# A nanobody against ketosteroid isomerase

A lone arginine stands on a strand at this site on ketosteroid isomerase, in a surface that mixes glutamates with methionines and other nonpolar side chains.

Target sequence: MIQMHQDLLAKAYAAFNTRNIDAALAVMHPDIEWANLMQGGHVHGHEAVRDYWTHQWSIINPHVEPKKFQLDETGQIAVDVHLVVRDLDGNVMEDRMVQHIYIIKDDLIQRMDIKES

Starting nanobody: EVQLVESGGGLVQPGGSLRLSCAASGFTIGIFDAIGWVRRAPGKGEELVAYIRPVGSFTDYADSVKGRFTISADISKNTAYLQMNSLRVEDTAVYYCAKLSIVKPDEIEHWGQGTLVTVSS

The predicted pose of the binder on its target:
Amino acid sequence: MIQMHQDLLAKAYAAFNTRNIDAALAVMHPDIEWANLMQGGHVHGHEAVRDYWTHQWSIINPHVEPKKFQLDETGQIAVDVHLVVRDLDGNVMEDRMVQHIYIIKDDLIQRMDIKES
Amino acid sequence: EVQLVESGGGLVQPGGSLRLSCAASGFTIGIFDAIGWVRRAPGKGEELVAYIRPVGSFTDYADSVKGRFTISADISKNTAYLQMNSLRVEDTAVYYCAKLSIVKPDEIEHWGQGTLVTVSS
């Protein structure tokens, strides 16, 4: 169970890091709720996620490296993530650990929340 | 320990300008952090005047100050600023720098000590 969800999440991170929006959306529930780190709150649905990431990548160059996966007692998955953000010229702007909290529904990512480490 | 230290308050005449500074220590202002300014005027509650997320320069202002106040951040100096122009008597208040929640921008995680701005002739 946890290994299958780890594989699902690893695909999402790889898709994000290679800017492959279609591959990322393929592992997301149609009702996806994805934390909006740029404005707060969440974006909802595949088209909103596409728009959010497309805009984000036009102004910054983020890389997300999952380091540790944990299943909590409520069935949510916590991922420790090393976040490195560069500007479009390659200068590092952010280098920190965060935690992503996932809800999986119908074997698809349905929700992602961000916690500070 | 996390500290936000405000400076730049004082007495100014109507129509004047002040620049408030908020120096952060004990943490580094990241590009996704929301830093804001809240004011408390006598007899009034708290008003979130302005906030900024440095990524993409996302800013927002209370209607009462739009066009007159400008918020900015200098990540290299770990400092946020509030430029206040065309000041009015009703802008008189104690101004607090605040670090807001990454996911709820109106939820304050840390407060500064406050700096008094008095607009009077």
């Amino acid at each position: 169970m946890i290994q299958m969800h780890q594989d699902l999440l690893a695909k999402a991170y790889a898709a994000f890091n290679t800017r492959n929006i279609d591959a990322a959306l393929a592992v997301m529930h149609p009702d996806i709720e994805w934390a909006n780190l740029m404005q707060g709150g969440h974006v909802h649905g595949h088209e909103a996620v596409r728009d959010y990431w497309t805009h984000q990548w036009s102004i910054i160059n983020p890389h997300v490296e999952p380091k540790k996966f944990q299943l909590d007692e409520t069935g949510q998955i916590a991922v420790d993530v090393h976040l490195v953000v560069r500007d479009l010229d390659g200068n590092v702007m952010e280098d920190r650990m965060v935690q992503h909290i996932y809800i999986i529904k119908d074997d698809l990512i349905q929700r992602m929340d961000i916690k500070e480490s | 320990e996390v500290q936000l230290v405000e400076s730049g308050g004082g007495l100014v005449q109507p129509g004047g300008s002040l620049r408030l500074s908020c120096a952060a220590s004990g943490f580094t202002i990241g590009i996704f952090d929301a830093i804001g300014w809240v004011r408390r005027a006598p007899g009034k509650g708290e008003e979130l005047v302005a906030y900024i997320r440095p990524v993409g320069s996302f800013t927002d202002y209370a209607d009462s100050v739009k066009g007159r106040f400008t918020i900015s951040a200098d990540i290299s100096k770990n400092t946020a600023y509030l430029q206040m122009n065309s000041l009015r008597v009703e802008d008189t208040a104690v101004y607090y720098c605040a670090k807001l929640s990454i996911v709820k921008p109106d939820e304050i995680e840390h407060w500064g000590q406050g700096t008094l701005v008095t607009v009077s002739s």

No experiment is involved here: all structures and outcomes are computed predictions. Residues are numbered sequentially along each chain, not by an antibody scheme. Each mutant is made from, and compared with, the best design so far, called the template.

## CDR3 and CDR2

Q: The starting nanobody has no reliable placement on the target, so its CDR3 residue I102 has no assignable contacts. What does I102K do?

A: The modelled interface improves, and this mutant becomes the template. K102 lies against target L37 and E116 and forms a salt bridge with E116. That attraction probably outweighs the nearby positive charge of target R96.

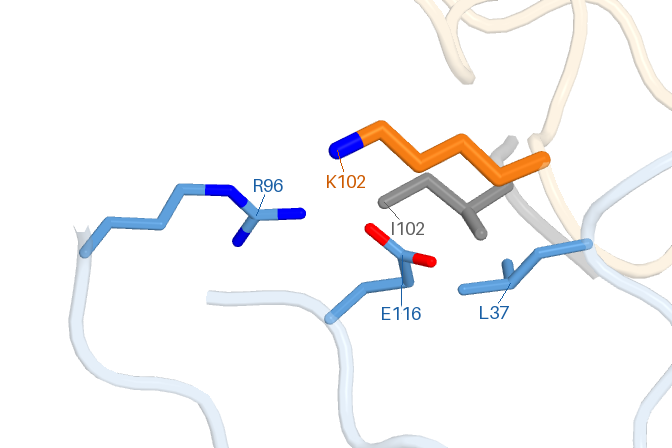
I102K, with the old side chain gray, the new one orange, and target L37, R96 and E116 blue. Each close-up shows one of several predicted models, with close polar atoms joined by dashes; the text counts only contacts that most of the models share.

Q: In CDR2, R53 rests on target Q39, and V55 on target M38 and I60. What follows from R53H with V55L?

A: The modelled interface deteriorates sharply, and no dependable pose remains. Histidine may lack arginine's reach, or leucine may crowd the valine's space, but the two effects cannot be separated.

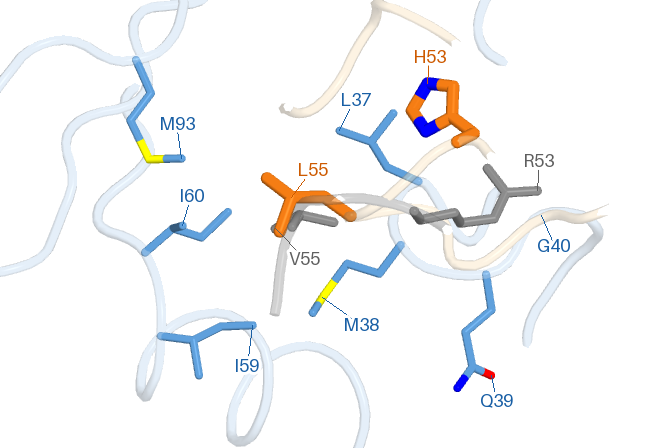
R53H and V55L beside target residues including M38, Q39 and I60.

## CDR1 and CDR3 by the target's glutamates

Q: CDR1's I31 contacts target V85, M93 and E94, and its backbone hydrogen-bonds to E94. CDR3's S101 has no consistent partner. How do I31V and S101G fare together?

A: They improve the modelled interface, and both enter the template. V31 keeps V85, M93 and the hydrogen bond, while G101 grazes target E116. Binder F32 trades target V85 for Q56, and binder E109 now sits close to E116. Smaller side chains may let the loops settle differently, though neither mutation can be credited alone.

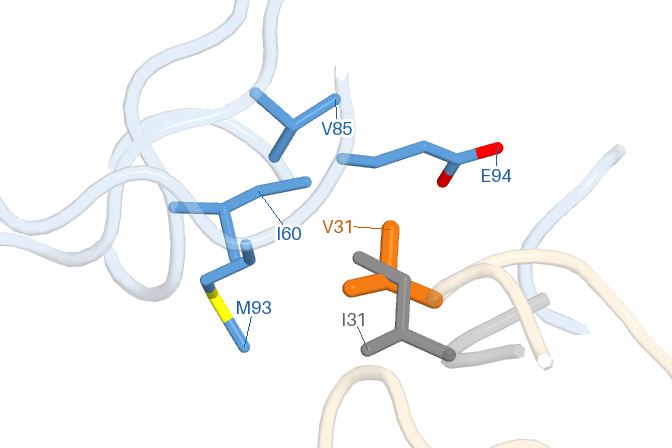
I31V among target I60, V85, M93 and E94.

Q: CDR3's E109 lies against target E116, another glutamate. What is the effect of E109Y?

A: The modelled interface improves, so Y109 is carried forward. The tyrosine still meets E116, and binder K99 gains a hydrogen bond to the backbone of target S117. A neutral ring plausibly preserves the contact while removing repulsion between two acids.

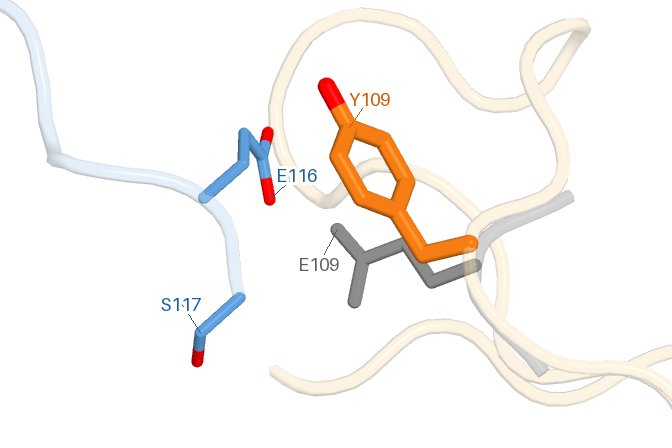
E109Y next to target E116 and S117.

## CDR2 against target M38, Q39, I59 and I60

Q: Binder G56 makes only glancing contact with target I59. What happens with G56L?

A: A large deterioration of the modelled interface follows, and the nanobody cannot be placed with confidence. Glycine fits tight spaces and allows unusual backbone angles, and this loop may need either property.

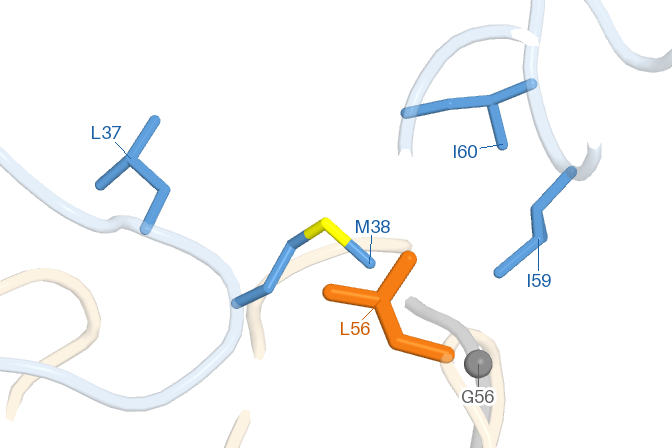
G56L near target L37, M38, I59 and I60.

Q: The ring of binder F58 leans on target Q39. How does F58E compare with the template?

A: The modelled interface deteriorates greatly, leaving no trustworthy pose. Glutamate probably offers too little nonpolar surface, and its charge is costly to shield from water.

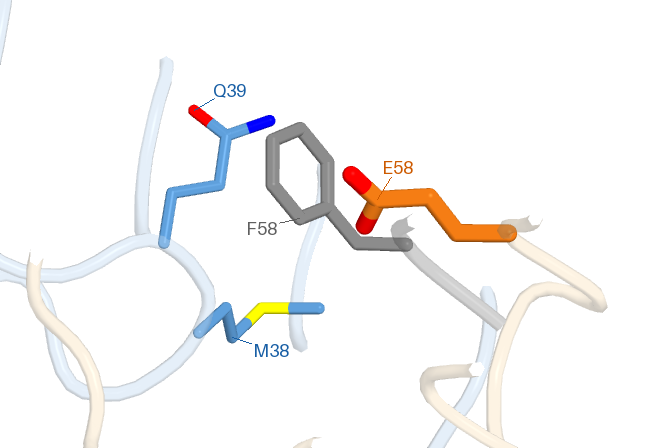
F58E with target M38 and Q39.

Q: Binder V55 sits against the nonpolar target residues M38 and I60. What does V55W bring?

A: It brings a steep deterioration in the modelled interface. W55 contacts target M93 instead, binder F32 picks up M38, and binder T28 loses its backbone hydrogen bond to target R96. The indole seems too large for the valine's place, shifting contacts as far away as CDR1.

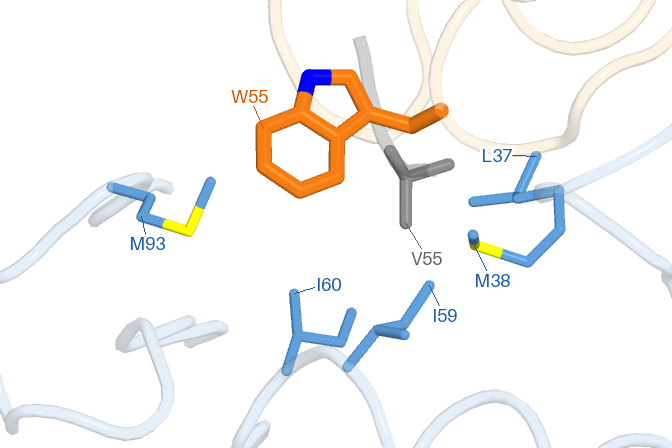
V55W amid target residues including M38, I60 and M93.

## CDR1 along the target's strands

Q: Binder V31 touches target V85 and M93, with a backbone hydrogen bond to E94. What comes of V31Y?

A: The modelled interface deteriorates severely, and no convincing pose is found. Both isoleucine and valine are accommodated here, which suggests room for a compact aliphatic group but not a long aromatic one.

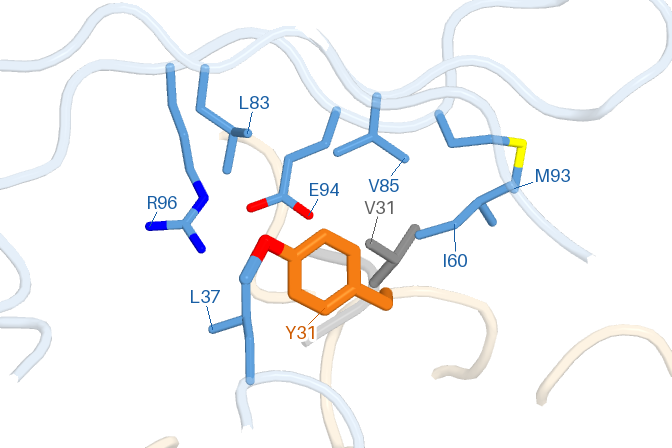
V31Y with target residues including V85, M93 and E94.

Q: Binder I29 only brushes target R96. How does I29W turn out?

A: With tryptophan, the modelled interface deteriorates markedly and the placement becomes uncertain. So light a contact does not explain this; the isoleucine may instead support the shape of CDR1.

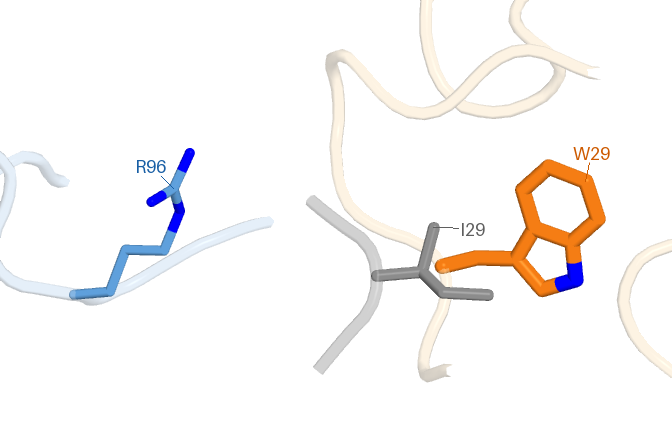
I29W beside target R96.

## CDR3 and CDR2 on the target's loops

Q: In CDR3, G101 skims target E116 and Y109 rests against it. What do G101A and Y109K do together?

A: The modelled interface deteriorates, and the template stands. A101 and K109 both contact E116, but binder K99 loses its hydrogen bond to target S117. No salt bridge appears for K109, so bringing opposite charges together does not guarantee one. Either mutation could be responsible.

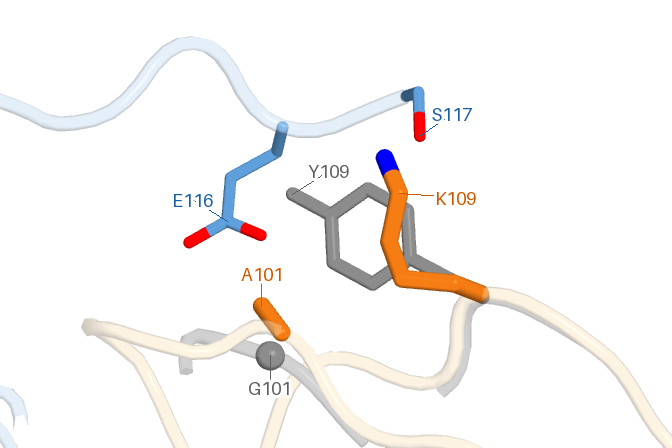
G101A and Y109K near target E116 and S117.

Q: In the current template, CDR2's R53 lies along target M38 and Q39. What is the result of R53Y?

A: The modelled interface deteriorates heavily, with no reliable pose to inspect. Arginine's long, flexible chain may follow this target loop as a rigid ring cannot, a reading that also fits the earlier mutant containing H53.

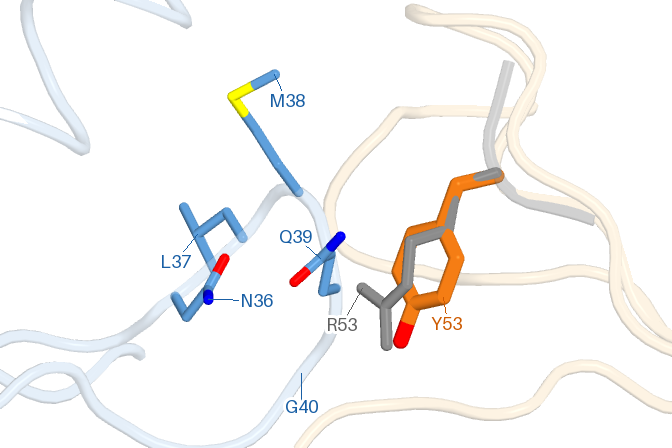
R53Y laid onto the template's pose, by target N36, L37, M38, Q39 and G40.

## Around target R96 and E116

Q: CDR1's G30 lightly touches target E94 and R96. How does G30D fare?

A: This mutation makes the modelled interface deteriorate. D30 contacts both residues and forms a salt bridge with R96, but its charge also lies close to that of E94. Binder V31 loses target V85, binder F32 loses target Q56, and binder R53 loses target M38. Repulsion and disturbed packing probably cost more than the bridge returns.

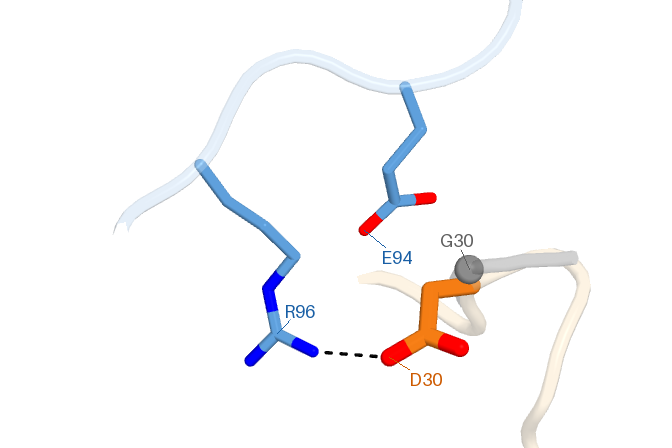
G30D with target E94 and R96.

Q: The backbone of CDR1's T28 hydrogen-bonds to target R96, while CDR3's Y109 meets target E116. What follows from T28S with Y109E?

A: The modelled interface deteriorates drastically, and no credible pose survives. Restoring E109 presumably restores its repulsion with E116. Yet this mutant differs only by T28S from an earlier template that does hold a pose, so serine appears to carry its own cost, perhaps because threonine's branch steadies the loop.

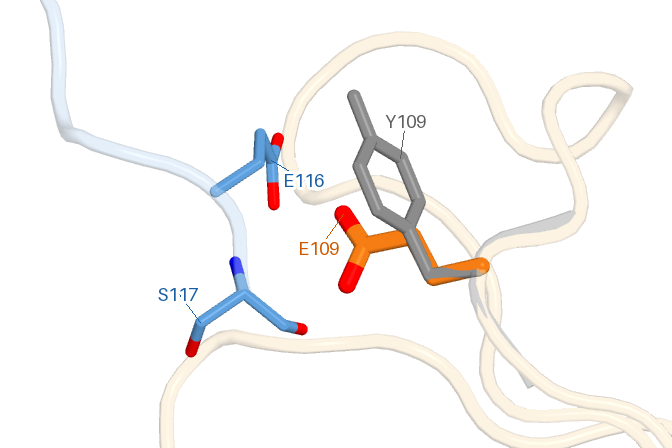
Y109E laid onto the template's pose, near target E116 and S117.

## CDR2 near target I59 and Q39

Q: Binder G56 is just within reach of target I59. What does G56Q do?

A: The modelled interface deteriorates by a wide margin, and the pose is unresolved. Polar glutamine fares much as nonpolar leucine does, pointing to size or backbone geometry more than polarity.

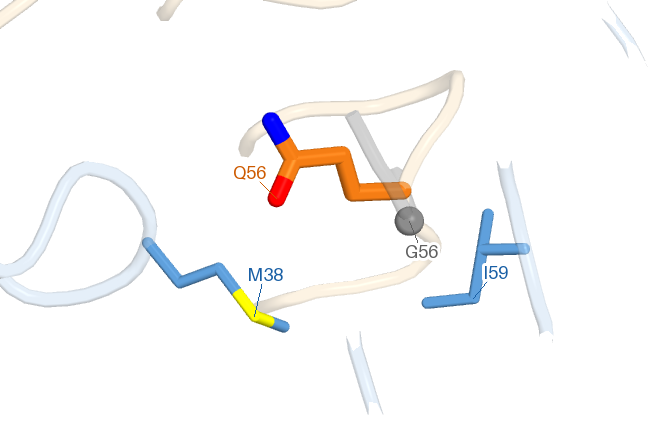
G56Q beside target M38 and I59.

Q: Binder F58 has target Q39 as its packing partner. What is the effect of F58L?

A: The modelled interface holds about level, and the template keeps F58. L58 still contacts Q39; binder R53 gains a hydrogen bond to the backbone of target L37, while binder K102 stops packing against target E116. Set beside F58E, this suggests that nonpolar bulk matters more than aromaticity.

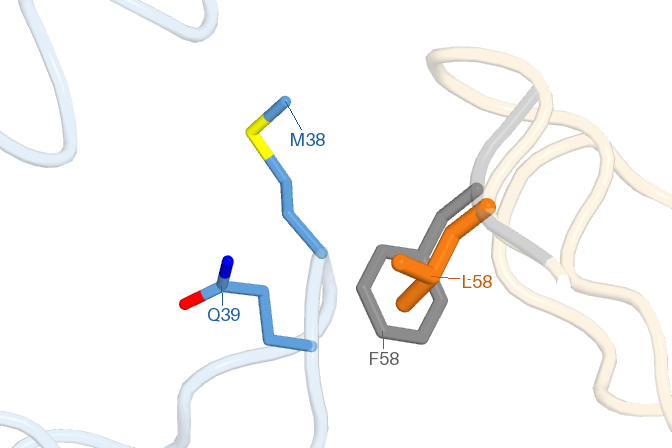
F58L next to target M38 and Q39.

## Charged side chains in CDR3 and CDR1

Q: Binder K102 now rests on target E116 and hydrogen-bonds to it through the binder's backbone. How does K102R compare?

A: The modelled interface is essentially no better or worse, so K102 stays. R102 retains the hydrogen bond, loses the packing and lies near the like charge of target R96. A backbone bond needs no particular side chain, which may explain why either basic residue serves.

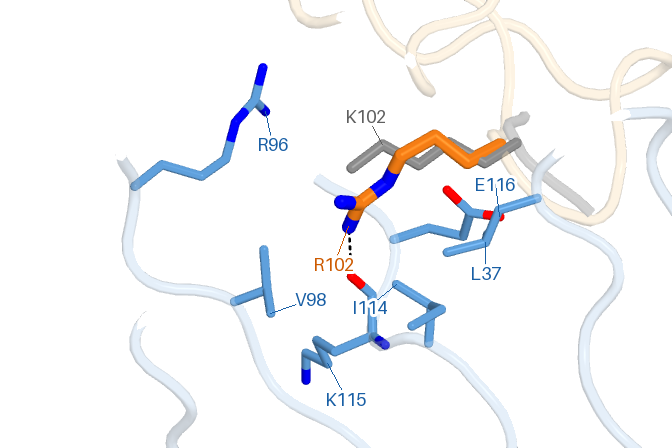
K102R among target residues including L37, R96 and E116.

Q: CDR1's D33 forms a salt bridge with target R96. What happens with D33E?

A: The modelled interface deteriorates, and D33 is retained. E33 makes the same salt bridge, so the contacts leave the result unexplained. The extra methylene might strain the geometry or add flexibility that is costly to restrain.

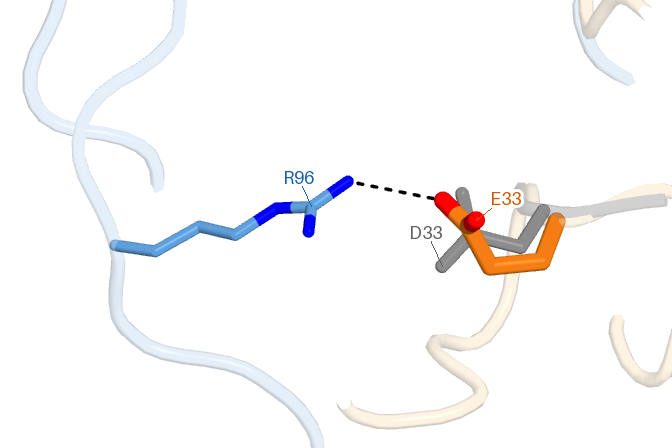
D33E with target R96.

## The whole interface

The best design carries I31V, S101G, I102K and E109Y. Its modelled interface is greatly improved over the start, although it is predicted with only moderate confidence.

Final sequence: EVQLVESGGGLVQPGGSLRLSCAASGFTIGVFDAIGWVRRAPGKGEELVAYIRPVGSFTDYADSVKGRFTISADISKNTAYLQMNSLRVEDTAVYYCAKLGKVKPDEIYHWGQGTLVTVSS

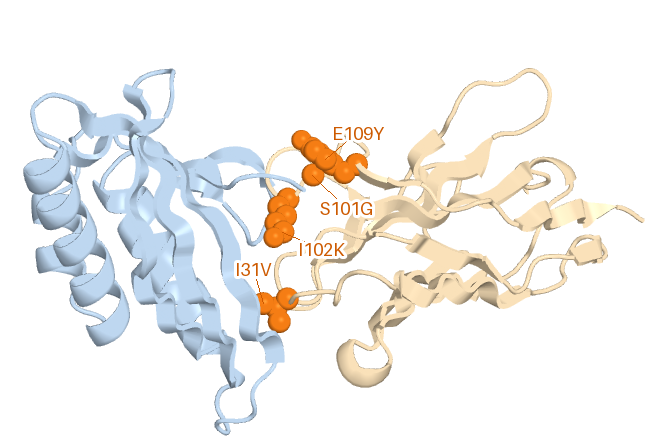
The final complex, with the target pale blue, the binder pale orange, and side chains that differ from the start as orange spheres.

In CDR1, the predictions favor holding target R96 through a salt bridge from D33 and a hydrogen bond from the backbone of T28. A compact aliphatic residue at binder position 31 covers target V85 and M93 while its backbone bonds to E94. The ring of binder F32 meets target L37, Q56, I60 and L83, though no mutant tests it.

In CDR2, they favor a long arginine at 53 along target M38 and Q39, a small valine at 55 against target M38 and I60, and glycine at 56. Either phenylalanine or leucine at 58 suits target Q39.

In CDR3, they favor lysine or arginine at 102 and a neutral tyrosine at 109, both meeting target E116. Binder V103 adds backbone hydrogen bonds to target G41 and E116, and binder K99 bonds to the backbone of target S117.

The predictions disfavor large rings at binder positions 29, 31, 53 and 55, leucine or glutamine at 56, a longer acid at 33, and negative charge at 30, 58 or 109.